# Nanobody variants against ribosomal protein eL30

The target is large ribosomal subunit protein eL30 from an unclassified Candidatus Bathyarchaeota archaeon.

Target sequence: MDVDKAIATAVRTGKVMFGSNSALQSARTGRAKMIIVASNCPERIRKDIEYYCKLSKVPLLVYKGSSVDLAAVCGKPFLVAALTIRDPGDSDILKLAENNAEEIQGGAS

Starting nanobody, numbered sequentially along the chain: QVQLQESGGGLVQPGGSLRLSCAASGSISGILLMGWYRQPPGKQREWVATITNGGTLLYADSVKGRFAISRDNAKNTVYLQMNDLKPEDTAVYYCNAQQEYSKSWGQGTQVTVSS

Folding the sequences together gives this model.
Amino acid sequence: MDVDKAIATAVRTGKVMFGSNSALQSARTGRAKMIIVASNCPERIRKDIEYYCKLSKVPLLVYKGSSVDLAAVCGKPFLVAALTIRDPGDSDILKLAENNAEEIQGGAS
Amino acid sequence: QVQLQESGGGLVQPGGSLRLSCAASGSISGILLMGWYRQPPGKQREWVATITNGGTLLYADSVKGRFAISRDNAKNTVYLQMNDLKPEDTAVYYCNAQQEYSKSWGQGTQVTVSS
């Protein structure tokens, strides 16, 4: 699976929110199908999101690229430290939750 | 800390071309993306084009095919080539640079497209 293409498709065809604040709120409420954080997301923010994702059983993916790489994939002119997938649209992105369950359990980086 | 100096604005007829330049200086290490925004008369500022440090080019739909963003890393300068200019492209054009925790803006350069 091409992760970058899957994210881009979700942004284009689904319902995606951007930002660490919205990601944190979505993790707290469980109103997300998946949350994705950039590799350089500040550790404090990532740990908070990770904690609530575990409690709310929301899949969390740590994207291998930085916030600027994620911005480029999303086609956005601003840095993306985190994003929330509410609806994947035509994207296969949720299949990554199956492949990344160990990362969610392992947590820290 | 990052200073941005725009140049290249001016008055041009419809169908004409202009090339904007934005030179970055100061604490420029850590700039992750640079781009152009514009503010048409009486309207909110809107995004135009962005280039990332990895070389990805992004454009607003209204300028795709007419504008081209590019960068000269040796000069820390970003360019906006504007072709087939239309009256609706009239605006103050602002250069923007974004680092991990901050954004920097230039003072703007006026582009006027009028017959």

All structures and binding outcomes here are in silico predictions from a model's scoring of the interface, not measurements.

## 1. Positions 53, 58 and 101

The first step swaps Asn53→Phe, Leu58→Phe and Tyr101→Trp, and computed binding drops sharply. Originally, Leu58 in CDR2 rests on target Gly75, while Asn53 and Tyr101 graze target Val68 and Pro42. The variant has no reliable pose, possibly because all three side chains grow.

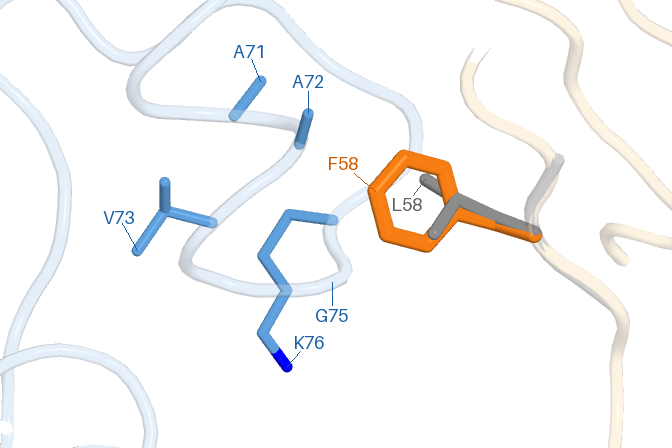
Leu58→Phe overlaid on the earlier pose near target Gly75 and Lys76, with the old side chain gray, the new one orange and target residues blue. These views use one predicted model apiece and draw its polar contacts as dashes; only those that persist from model to model count as bonds in the text.

## 2. Position 99

Gln99→Glu in CDR3 leaves predicted binding essentially unchanged. Both side chains only brush target Leu79, which may be why the added charge matters little. The starting design remains the current lead.

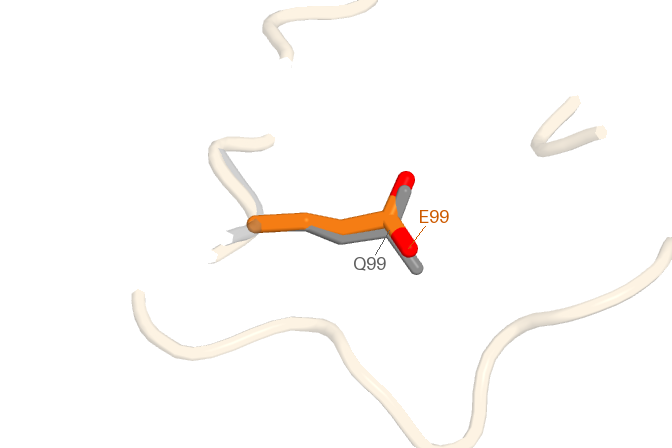
Gln99→Glu, with no target residue near enough to be drawn.

## 3. Positions 50, 53 and 98

Thr50→Lys, Asn53→Tyr and Gln98→Met are expected to reduce affinity greatly. In the current lead, Thr50 lies against target Pro77, and Gln98 hydrogen-bonds to that proline's backbone. Methionine cannot replace this bond, and lysine puts charge beside a nonpolar ring, but the model finds no dependable pose to test either explanation.

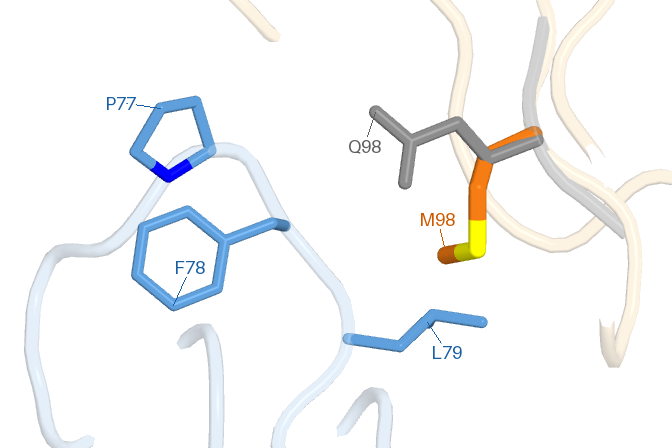
Gln98→Met overlaid on the earlier pose beside target Pro77, Phe78 and Leu79.

## 4. Positions 32, 50 and 100

With Leu32→Phe, Thr50→Val and Glu100→Asp, the design is far inferior by the score. Leu32 in CDR1 ordinarily contacts target Val68 and Leu79, and Glu100 hydrogen-bonds to target Asn40. The binding mode becomes uncertain: phenylalanine may crowd its site, or the shorter aspartate may fall short of its partner.

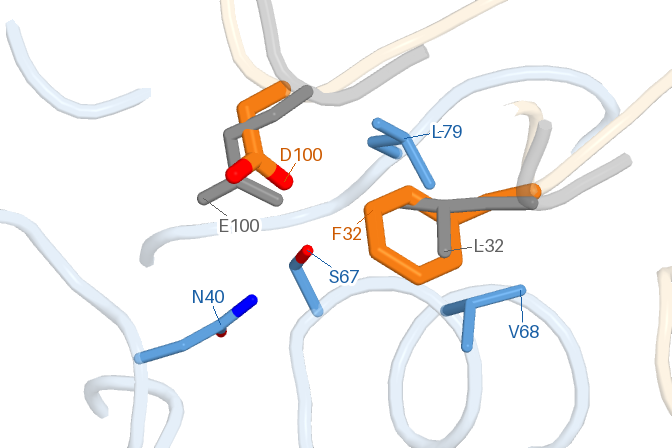
Leu32→Phe and Glu100→Asp with target Asn40, Ser67, Val68 and Leu79.

## 5. Positions 32, 53 and 98

Combining Leu32→Phe, Asn53→Leu and Gln98→Val is predicted to weaken binding severely. No convincing complex emerges. The ring again replaces a leucine that fits against target Val68 and Leu79, and valine cannot make Gln98's hydrogen bond, so added hydrophobicity alone seems insufficient.

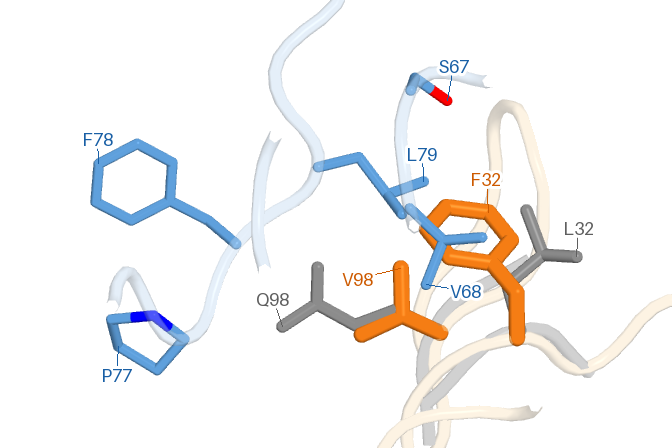
Leu32→Phe and Gln98→Val overlaid on the earlier pose near target Val68, Pro77 and Leu79.

## 6. Positions 32 and 58

Computed binding goes down steeply with Leu32→Trp and Leu58→His. Two leucines that meet target Val68, Leu79 and Gly75 become rigid rings, and the model cannot place the nanobody reliably. These sites may prefer aliphatic shapes, though the two effects are not separated.

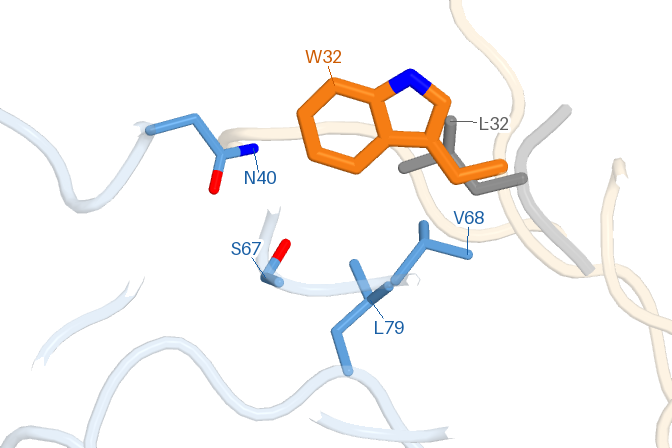
Leu32→Trp with target Asn40, Ser67, Val68 and Leu79.

## 7. Positions 33, 99 and 100

Leu33→Tyr, Gln99→Asn and Glu100→Gln yield a much inferior score. In the current lead, Leu33 nestles against target Phe78 and Leu79, where tyrosine may be too bulky. Neutralizing Glu100 could also alter its bond to target Asn40, but the variant's pose is too uncertain to tell.

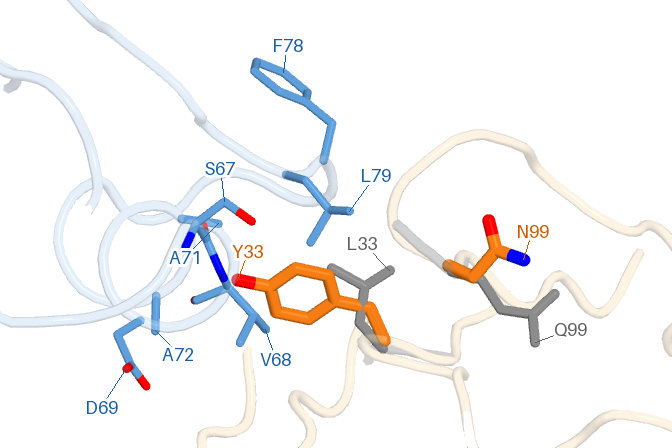
Leu33→Tyr and Gln99→Asn overlaid on the earlier pose near target Val68, Phe78 and Leu79.

## 8. Positions 98, 99 and 103

Gln98→Lys, Gln99→Glu and Lys103→Glu are expected to enhance affinity, and all three enter the current lead. Position 98 trades its hydrogen bond to target Pro77 for contact with target Phe78, whose ring can suit lysine's long hydrocarbon stem. Binder Leu33 also gains contact with target Val68. Residue 99 stays peripheral and 103 has no stable contact, making Lys98 a plausible but unproven source of the gain.

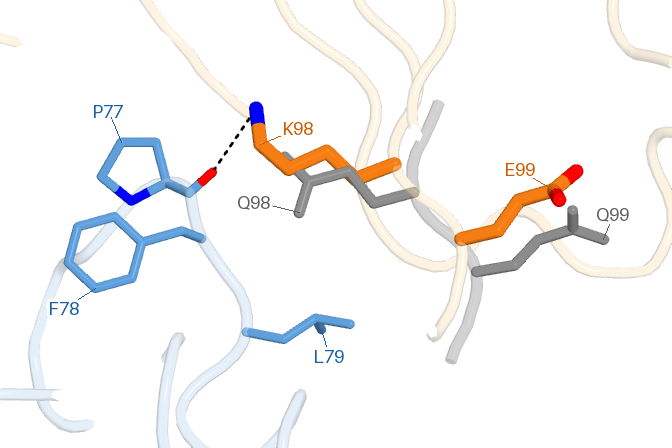
Gln98→Lys and Gln99→Glu beside target Pro77, Phe78 and Leu79.

## 9. Positions 30 and 98

Gly30→Ser with Lys98→Gln is predicted to weaken binding greatly. The contacts do not explain this: Gln98 keeps touching target Phe78 and hydrogen-bonds to the backbone of target Pro77 and Leu79, while binder Tyr101 settles against target Pro42. Position 30 makes no lasting contact either way. Losing lysine's charge or glycine's flexibility in CDR1 might be responsible.

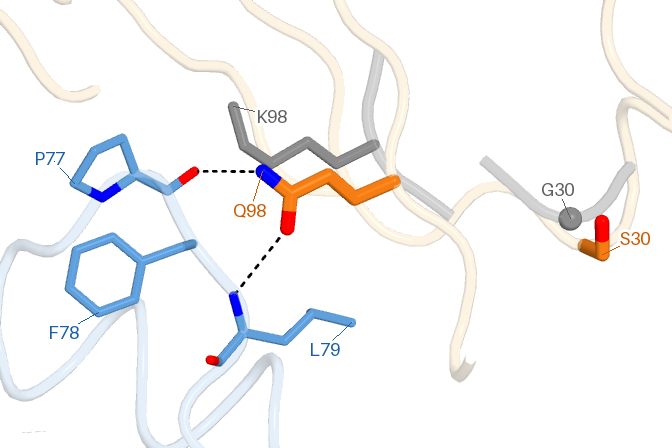
Lys98→Gln and Gly30→Ser with target Pro77, Phe78 and Leu79.

## 10. Position 53

Computed binding goes up with Asn53→Ser, which joins the current lead. Serine skims target Val68 just as asparagine does, and binder Thr50 loses its contact with target Pro77, so the contacts offer no clear reason. A smaller side chain may simply sit more easily in this part of CDR2.

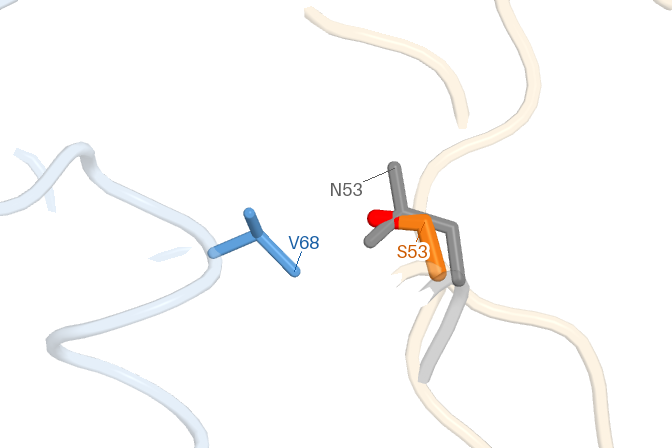
Asn53→Ser beside target Val68.

## 11. Positions 32, 98 and 100

The variant carrying Leu32→Lys, Lys98→Tyr and Glu100→Asp is far inferior by the score and lacks a credible pose. Lys98 and Glu100 touch the target only lightly in the current lead, whereas Leu32 still sits against target Val68 and Leu79. Charge on that nonpolar patch is one possible cost.

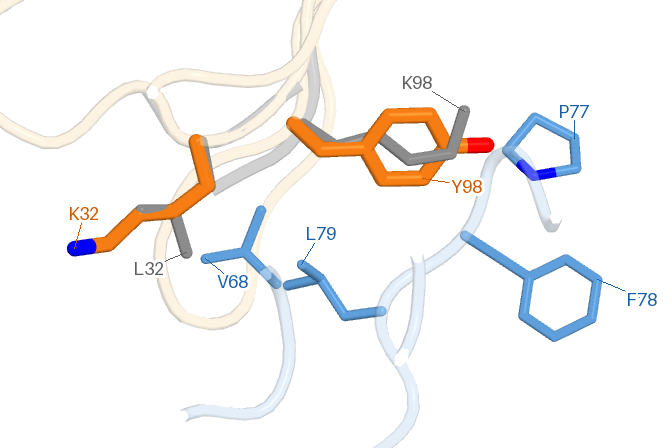
Lys98→Tyr and Leu32→Lys overlaid on the earlier pose near target Val68, Phe78 and Leu79.

## 12. Position 98

Lys98→Glu alone is expected to reduce affinity sharply. Although the lysine only grazes target Pro77 and Phe78 here, its replacement leaves no well-defined complex. A carboxylate may be unwelcome near the loop's aromatic ring and backbone carbonyls, or beside the binder's own Glu99 and Glu100.

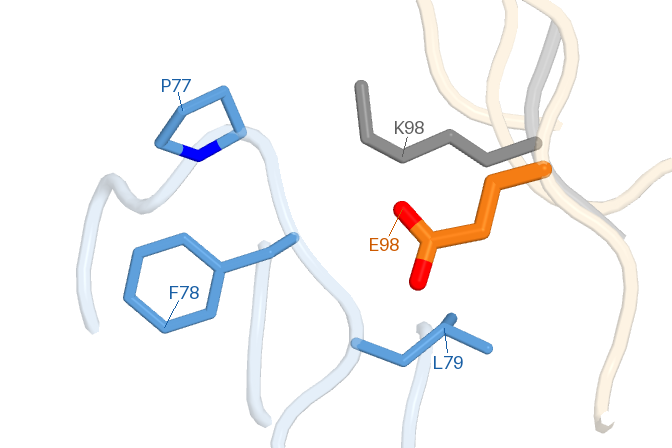
Lys98→Glu beside target Pro77, Phe78 and Leu79.

## 13. Positions 32, 53 and 58

A large fall in computed binding follows Leu32→Ile, Ser53→Lys and Leu58→Trp. The swaps change the branching against target Val68 and Leu79, enlarge position 53 and set a broad ring where leucine meets target Gly75. Without a trustworthy pose, none can be singled out.

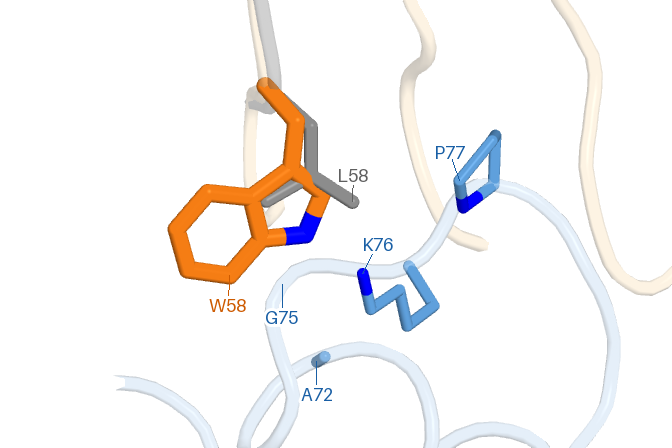
Leu58→Trp overlaid on the earlier pose near target Ala72, Gly75, Lys76 and Pro77.

## 14. Positions 33 and 101

Leu33→Met and Tyr101→Val score about level with the current lead and are not kept. Flexible methionine retains target Phe78 and Leu79 and also reaches Val68 and Pro77, while valine loses tyrosine's glancing contact with target Pro42. The effects may cancel, or both may be small.

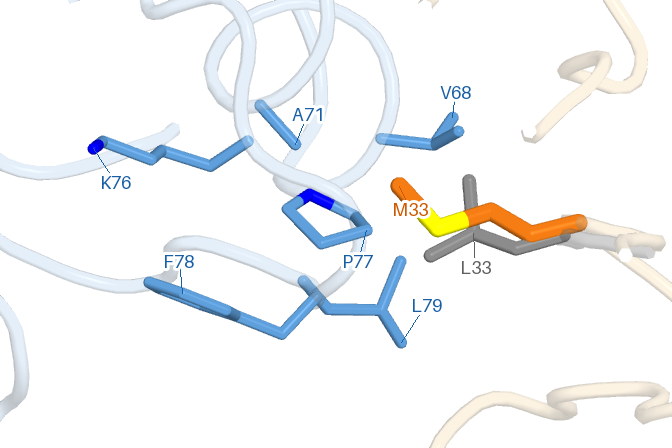
Leu33→Met among target Val68, Pro77, Phe78 and Leu79.

## 15. Positions 33 and 52

Leu33→Met with Thr52→Ile is predicted to strengthen binding, and the pair is carried forward. Met33 spans target Pro77, Phe78 and Leu79. Position 52 shifts from target Val68 to Ala72, a nonpolar helix contact suited to isoleucine, which binder Thr56 gives up. Elsewhere, Thr50 regains target Pro77, Leu58 reaches target Lys76, and Glu100 hydrogen-bonds to target Ser67. Step 14 hints that Ile52 matters, but neither swap is tested alone.

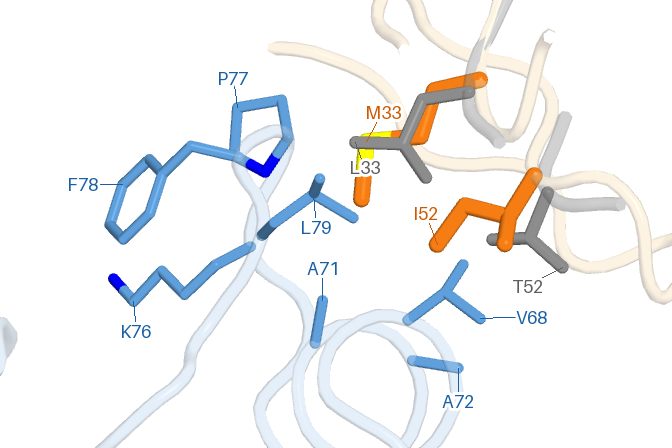
Leu33→Met and Thr52→Ile with target Val68, Ala72, Pro77, Phe78 and Leu79.

## 16. Positions 98, 100 and 101

Lys98→Tyr, Glu100→Asp and Tyr101→Gly send computed binding far down, with no settled pose. These CDR3 swaps replace the lysine lying on target Phe78 and shorten the glutamate bonded to target Asn40 and Ser67. Glycine may also loosen the loop.

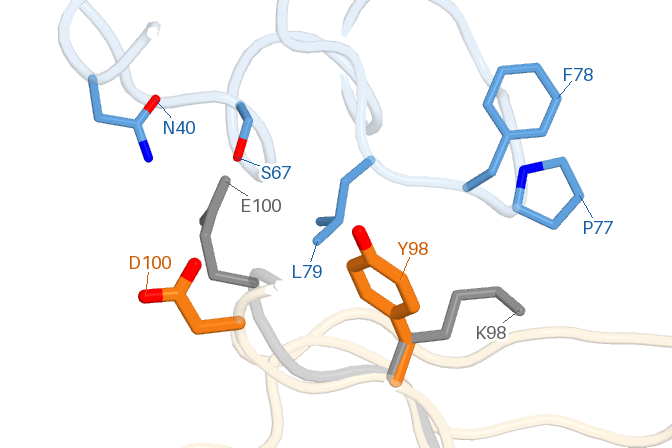
Lys98→Tyr and Glu100→Asp overlaid on the earlier pose near target Asn40, Ser67 and Phe78.

## What the predictions favor

The best design comes from step 15 and carries Leu33→Met, Thr52→Ile, Asn53→Ser, Gln98→Lys, Gln99→Glu and Lys103→Glu. It is far superior to the start by the score, with a confidently modelled interface.

Final sequence: QVQLQESGGGLVQPGGSLRLSCAASGSISGILMMGWYRQPPGKQREWVATIISGGTLLYADSVKGRFAISRDNAKNTVYLQMNDLKPEDTAVYYCNAKEEYSESWGQGTQVTVSS

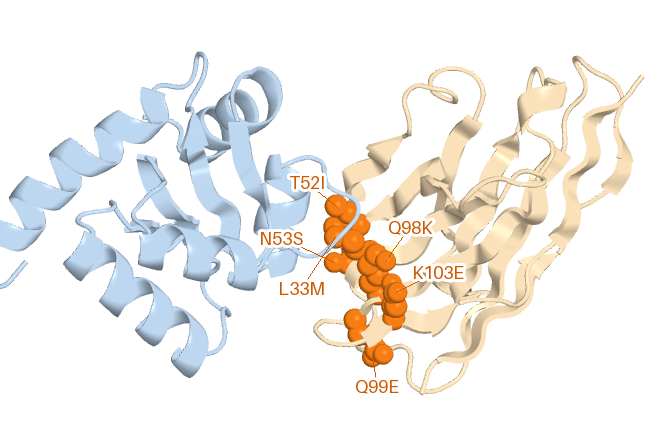
The final complex, with the target pale blue, the binder pale orange and side chains that differ from the start as orange spheres.

The predictions favor nonpolar coverage of the target's Gly75–Leu79 loop and the helix bearing Val68 and Ala72. Binder Leu32, Met33, Ile52 and Leu58 supply aliphatic side chains, while framework Trp47 and CDR2 Thr50 rest on target Pro77. In CDR3, the preferred arrangement has Lys98 against target Phe78 and Glu100 reaching target Asn40 and Ser67. A small serine is favored at binder position 53.

The clearest thing to avoid is glutamate at position 98. Rings at 32, 33, 58 or 98, large residues at 53, lysine at 32 or 50, and aspartate at 100 also accompany large predicted losses, but only in combined swaps, so each remains a tentative warning.